Side-chain preferences of a nanobody against the glycerol operon regulatory protein

An arginine in a loop marked the binding site on the target, the glycerol operon regulatory protein from Amycolatopsis, where it lay near a helix and a strand with accessible backbone. All structures and binding outcomes described here were predicted by computer, and none was measured.

The target sequence was: MREPLGGRGVLEGAFALLEALNEHGGQAGLTQLVRATGLPKTTVHRLLEQLADLGAVERADRNYRIGSRVFRLGRFWQPELRDLAKEWLPVLSARMRVSLVLVVPREGRALVAAGAVLPSDDVPVWPGSPLPPGTAAGRLLAAHHAALAEPDADALEIRSAGYAAESETITAGLGCAAVGIRTPDGRVGAALAAVLPARRDPLSAVAGLARTARSFSAALAEYSQPNRAG

The starting nanobody was: QVQLQESGGGLVQPGGSLRLSCAASGFTVSDHNMYWVRQAPEKGLEWVSTILGSRGRTFYKDSVKGRFTVSRDNAKNTLYLQMNSLKPEDAAQYYCAAVGDDYDIYREYRGQGTQVTVSS

Predicted complex (target, then binder):
Amino acid sequence: MREPLGGRGVLEGAFALLEALNEHGGQAGLTQLVRATGLPKTTVHRLLEQLADLGAVERADRNYRIGSRVFRLGRFWQPELRDLAKEWLPVLSARMRVSLVLVVPREGRALVAAGAVLPSDDVPVWPGSPLPPGTAAGRLLAAHHAALAEPDADALEIRSAGYAAESETITAGLGCAAVGIRTPDGRVGAALAAVLPARRDPLSAVAGLARTARSFSAALAEYSQPNRAG
Amino acid sequence: QVQLQESGGGLVQPGGSLRLSCAASGFTVSDHNMYWVRQAPEKGLEWVSTILGSRGRTFYKDSVKGRFTVSRDNAKNTLYLQMNSLKPEDAAQYYCAAVGDDYDIYREYRGQGTQVTVSS
Repeated sequence: MREPLGGRGVLEGAFALLEALNEHGGQAGLTQLVRATGLPKTTVHRLLEQLADLGAVERADRNYRIGSRVFRLGRFWQPELRDLAKEWLPVLSARMRVSLVLVVPREGRALVAAGAVLPSDDVPVWPGSPLPPGTAAGRLLAAHHAALAEPDADALEIRSAGYAAESETITAGLGCAAVGIRTPDGRVGAALAAVLPARRDPLSAVAGLARTARSFSAALAEYSQPNRAG
Repeated sequence: QVQLQESGGGLVQPGGSLRLSCAASGFTVSDHNMYWVRQAPEKGLEWVSTILGSRGRTFYKDSVKGRFTVSRDNAKNTLYLQMNSLKPEDAAQYYCAAVGDDYDIYREYRGQGTQVTVSS
């Protein structure tokens, strides 16, 4: 750990508490937060008071929970992707009868941005969740982003084919396939993944995913044009 | 505690009509996208119709357009599927489904279904 420039320890502690609240379903008591963060109890209490004054946490009985300020600020994370996902993912998931997950590369990780989940697929994902190594989406993004993994032969095959697929590598009974979504800068800036029962060939989803990803990429390009204000 | 209960299935002759109902509890039907899906024997689930939560825009599988109408009654918190000009290929277990917005994760909830049989 390099020497902080004044208040960096405070910021790291505050975000560790917010992350700990998230990991406990958005609400936790003081003792749980001390245990989860490893920070001294007096430090946790002081930071929680400061976060409460800022509206980033709220007291709920004897617990603390995520405050409304965090909710409002978070609404602008990936706003174009999330707005289009709200409109498209549930309709597409229903038509294709597969679960869908939209994933972005951030800070050396593949993070879930949105999803549409069918009950049979048992996909326990939340926005901001990192995906395990070896998922189709994770491998697809790693093929296009060296920060996620060093290039290898798998990455070259994925870039050439335009998709990644796996069956039962992560969860018994499930397979997945993923394709890239082009962001307005022309790069593969996100992945669209289908999750389906392993008895279905994950390659059967690739063509539909690719068509969807092309339309999604085109919609992102239109959404981001400056003359679409208001 | 989301619950969906389908009803209104039965036996009809080809060309006949049925109206399926889906009573919802634990949420408001007009706030969520809702779907009808169906499953014929030894086949997978097949999408039939969608009604969007906002503005109530509807979509249909091509093979049922013009014959089926999805609607809702907000006062009764109930989704309907009016099925006209029924064909033998429409025979299936019909499920009502709703999509909950769980912070950008759109989770599908489904009832136990109601059977539609079309005698030839």

Residues were numbered sequentially along each chain. The binder's CDR3 loop ran alongside the target strand at Gly115 and Val117, while its CDR1 and framework met the helix around target Ala94.

The first trial made the swap Tyr35Asp in CDR1, where the tyrosine had rested on target Ala94 and hydrogen-bonded to the backbone of Pro90. The variant ranked far worse than the start. It had no reliable pose, suggesting that the starting design could not spare the ring's contacts.

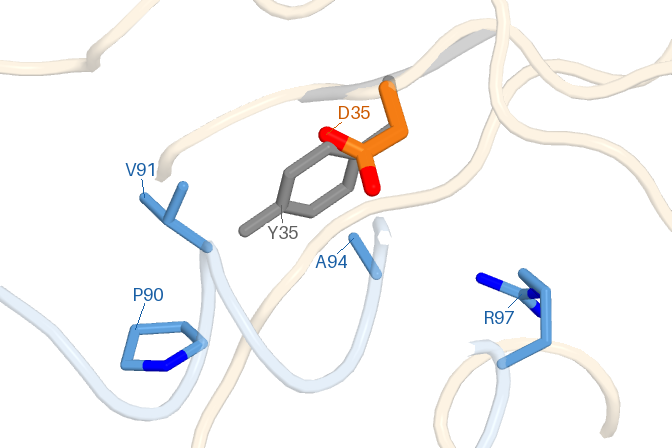
Tyr35Asp is laid onto the earlier design's pose near target Pro90, Ala94 and Arg97, with the old side chain gray, the new one orange and target residues blue. The close-ups each come from a single predicted structure, whose polar contacts are dashed; the text goes by what most predictions agree on, which may be fewer bonds.

Asp104Gly removed a CDR3 side chain that had formed a salt bridge with target Arg82 and touched Ala114. This design was superior by the score and became the running best. Gly104 kept the backbone hydrogen bond to target Gly115, and the backbone of binder Tyr103 now bonded to Arg82. Glycine's small size and flexibility may have let the loop settle more comfortably, outweighing the lost charge pair.

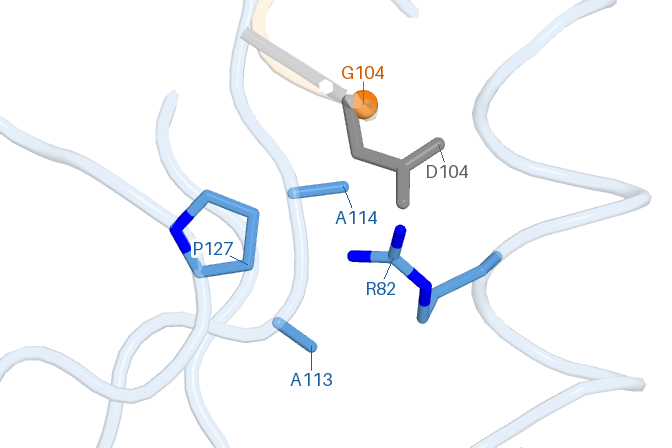
Asp104Gly is shown with target Arg82, Ala114 and Pro127.

Arg107Leu replaced a CDR3 arginine that had donated a hydrogen bond to the backbone of target Val125. It ranked far worse than the running best, and the binder could not be placed with confidence. A leucine side chain has no donor, which probably contributed.

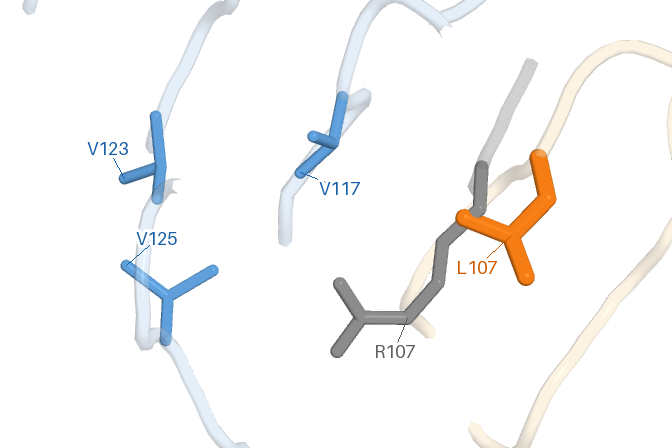
Arg107Leu is shown with target Val117, Val123 and Val125.

Tyr106Val altered a CDR3 residue that had lain against target Lys86, Pro90 and Ala116 while its backbone paired with Gly115 and Val117. The result was far inferior by the score. No dependable pose emerged, perhaps because the short, branched valine could not cover the surface spanned by the ring.

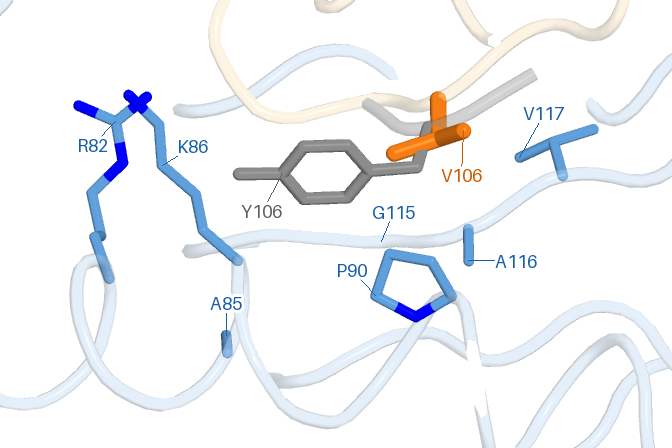
Tyr106Val appears beside target Lys86, Pro90 and Ala116.

Tyr103Gly stripped the ring from a CDR3 residue that had touched target Phe71 and bonded through its backbone to Arg82. The ranking was essentially unchanged, and the running best kept its tyrosine. Glycine only grazed target Arg82 and Pro127, so the lost contacts apparently added little on balance.

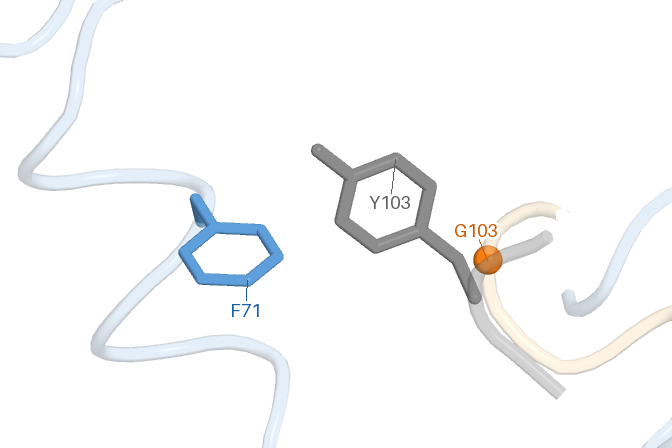
Tyr103Gly appears beside target Phe71.

Glu108Val changed the CDR3 residue that had formed a salt bridge with target Arg97, paired with the Val117 backbone and contacted Leu118 and Pro119. This variant ranked far worse. Its placement was uncertain, but losing the negative partner for Arg97, which also lay close to binder Arg110, was a plausible cause.

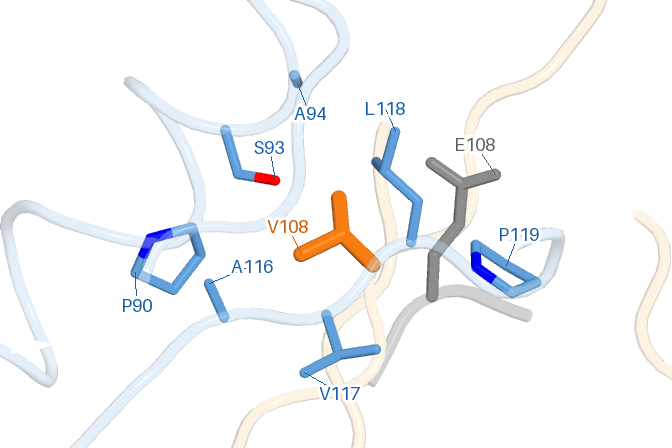
Glu108Val is drawn with target Val117, Leu118 and Pro119.

Ile105Tyr enlarged a CDR3 side chain that had nestled among target Ala114, Val117, Val125, Trp126 and Pro127. By the score it was far inferior. The prediction settled on no clear arrangement, and the long, polar-tipped ring may have been a poor fit for this nonpolar patch.

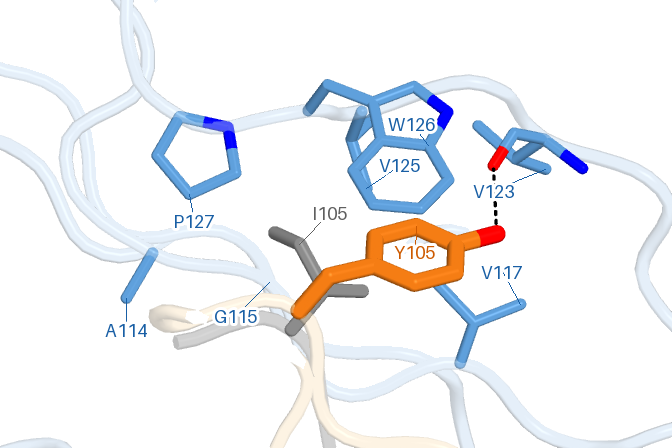
Ile105Tyr is drawn with target Ala114, Val125, Trp126 and Pro127.

Ile105Phe presented the same patch with a ring lacking the hydroxyl. It too ranked far worse than the running best and gave no trustworthy pose. The two results together pointed to aromatic bulk or shape as the difficulty, more than polarity.

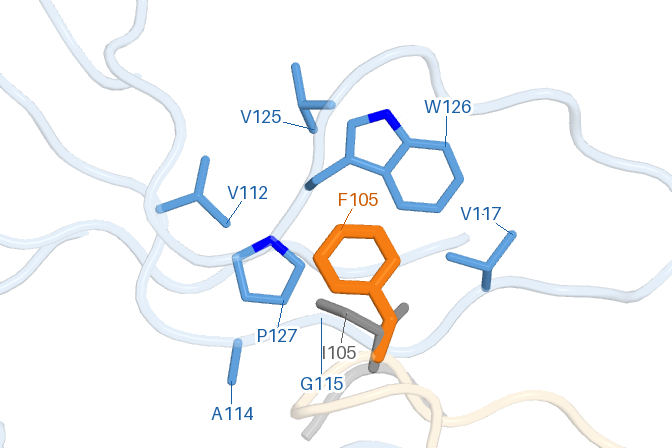
Ile105Phe is shown among target Ala114, Val117, Val125 and Trp126.

Glu108Met put a flexible, neutral chain in place of the glutamate paired with target Arg97. The design ranked worse. Methionine lay against target Pro90 and Val91, without the salt bridge or the Val117 backbone bond. Binder Tyr35 and Trp47 left their helix contacts, while binder Leu45, Arg107 and Tyr109 met target Ala94, Val117 and Pro119, respectively. Without the charge pair, the nanobody seemed to have shifted on the site.

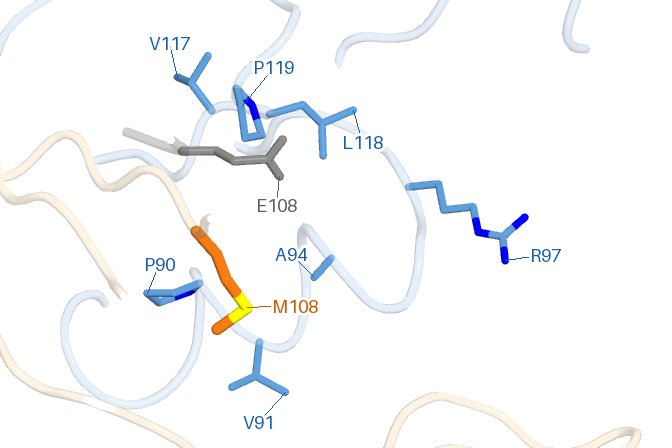
Glu108Met is shown with target Pro90, Val91 and Arg97.

Tyr106Asp exchanged the ring lying on target Lys86, Pro90 and Ala116 for a short acid. The outcome was far inferior by the score, with no convincing pose. Any attraction to Lys86 presumably failed to repay the lost packing and the cost of burying a charge.

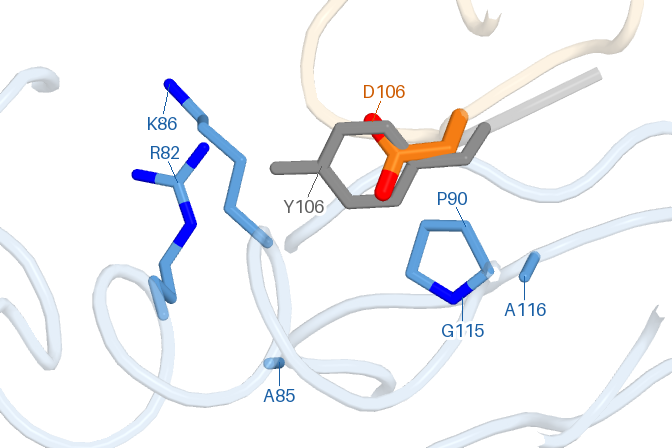
Tyr106Asp appears with target Lys86, Pro90 and Ala116.

Tyr35Asp was then made in the design carrying Gly104, where the tyrosine touched target Ala94 but had no hydrogen bond to Pro90. Here it ranked better and was carried forward in the running best. Asp35 made only glancing contact with Ala94, which did not explain the gain. Because the two backgrounds for this swap differed only at binder position 104, its effect appeared to depend on how CDR3 was seated.

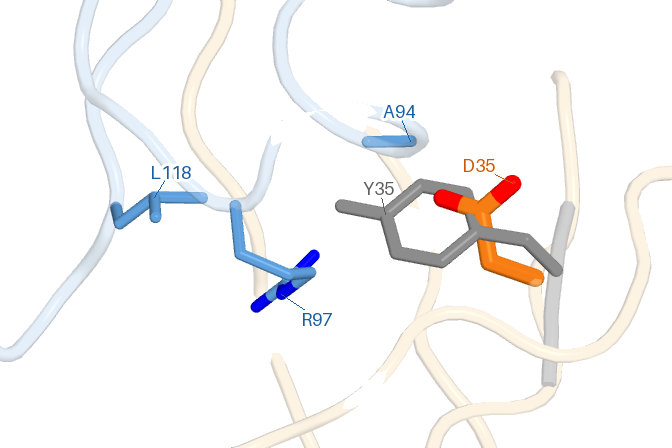
Tyr35Asp appears with target Ala94, Arg97 and Leu118.

Gly104Asn added a side chain where glycine had made only its backbone bond to target Gly115. It was inferior by the score. Asparagine kept that bond, hydrogen-bonded to the side chain and backbone of target Arg82, and pressed against Arg82 and Ala114. Binder Tyr103, however, traded its bond to Arg82 for contact with target Pro127. The added contacts may have come at the price of a less favorable loop shape.

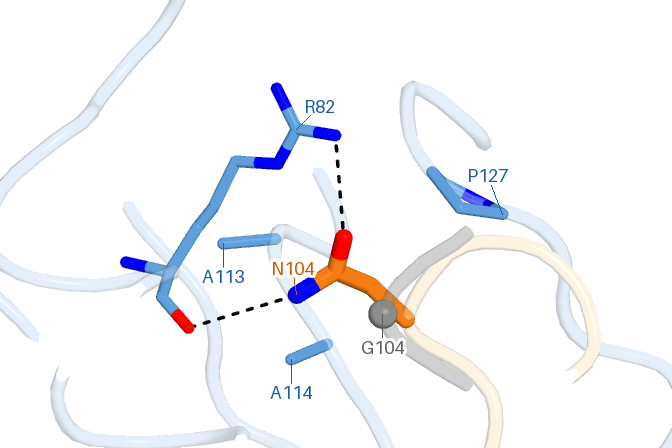
Gly104Asn is drawn beside target Arg82, Ala113 and Ala114.

Gly104Leu placed a bulky nonpolar group at the same position opposite target Gly115. This ranked far worse. Leucine retained the backbone bond and touched target Arg82, Ala114 and Pro127, and binder Tyr103 made the same trade as before. Glycine had now outranked acidic, polar and nonpolar residues, suggesting that the loop needed room or backbone freedom here.

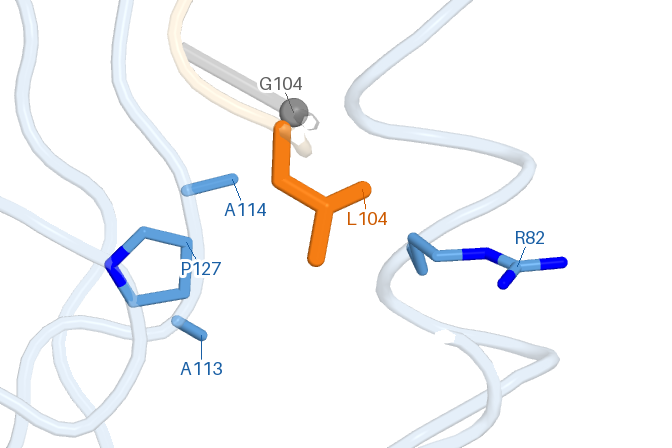
Gly104Leu is drawn beside target Arg82, Ala114 and Pro127.

Tyr106Ser kept a hydroxyl but removed the ring that had covered target Lys86, Pro90 and Ala116. The variant proved far inferior by the score. Serine held both backbone bonds and still touched Pro90 and Ala116, but no longer reached Lys86. Binder Ile105 gained contact with target Val117, while binder Tyr103 and Gly104 lost their bonds to Arg82 and Gly115. The ring therefore seemed both to cover the helix and to steady the neighboring loop.

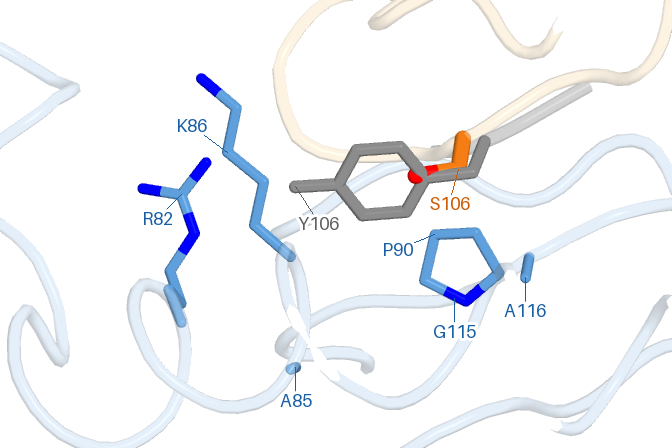
Tyr106Ser is shown near target Lys86, Pro90, Gly115 and Ala116.

Glu108Met was repeated with Asp35 present, again removing the binder's salt bridge to target Arg97. It ranked far worse than the running best. Methionine kept the Val117 backbone bond and the Pro119 contact but lost Leu118. Binder Tyr103 and Arg107 gained contacts with target Pro127 and Val117, and binder Arg110 was no longer close to Arg97. None of this appeared to substitute for the charge pair.

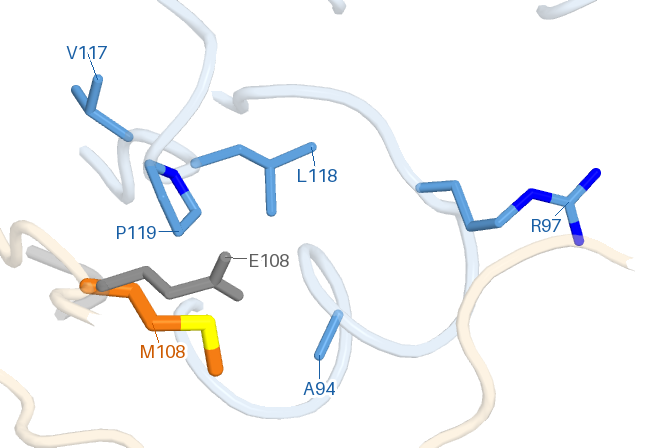
Glu108Met is shown near target Arg97, Val117, Leu118 and Pro119.

Gly100Phe introduced a ring at a CDR3 position that had no persistent contact with the target. The design was superior by the score and became the running best. Phenylalanine made no lasting contact either, so the interface offered no explanation, although an effect on the loop's own conformation was possible.

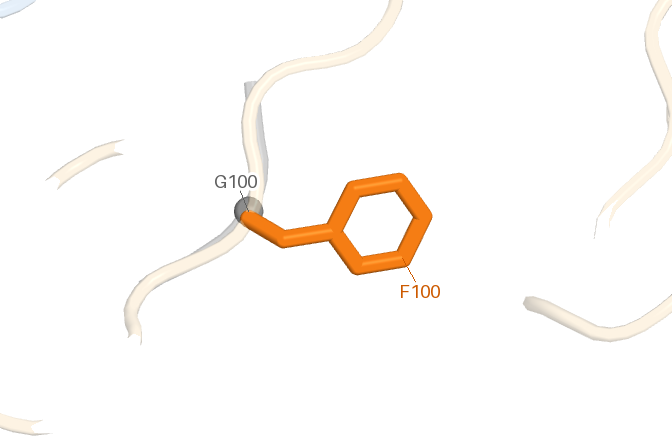
Gly100Phe is shown with no target residue near enough to be drawn.

The best design overall carried Tyr35Asp + Gly100Phe + Asp104Gly. It ranked far better than the start, and its interface was predicted with confidence.

Its sequence was: QVQLQESGGGLVQPGGSLRLSCAASGFTVSDHNMDWVRQAPEKGLEWVSTILGSRGRTFYKDSVKGRFTVSRDNAKNTLYLQMNSLKPEDAAQYYCAAVFDDYGIYREYRGQGTQVTVSS

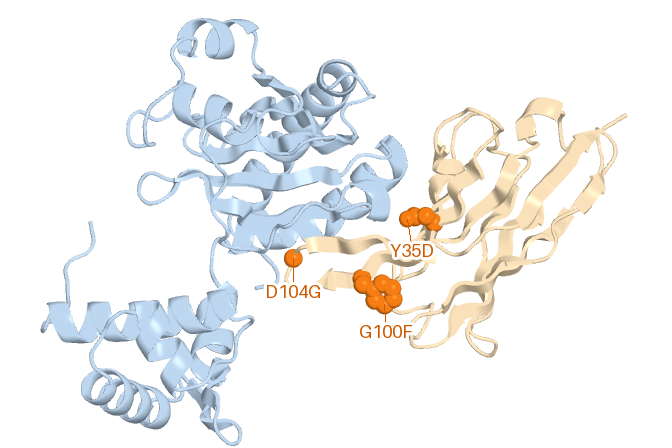
The whole final complex is shown with the target pale blue, the binder pale orange and the side chains that differ from the start as orange spheres.

Taken together, the predictions favored a CDR3 backbone paired with target Gly115 and Val117, with framework Trp47 resting on target Ala94 and Arg95 and framework Val37 on Arg97. In the binder, they favored glycine at 104, aliphatic isoleucine at 105 for the patch around target Trp126, a tyrosine ring at 106 over Lys86 and Pro90, arginine at 107 as a donor to the Val125 backbone, and glutamate at 108 opposite Arg97. The ring at binder position 103 was dispensable, phenylalanine at 100 helped without steady contact, and aspartate at 35 helped only once Gly104 was present. The predictions disfavored the side chains tried at 104 despite their extra contacts, along with aromatics at 105, small residues at 106, leucine at 107 and neutral replacements at 108.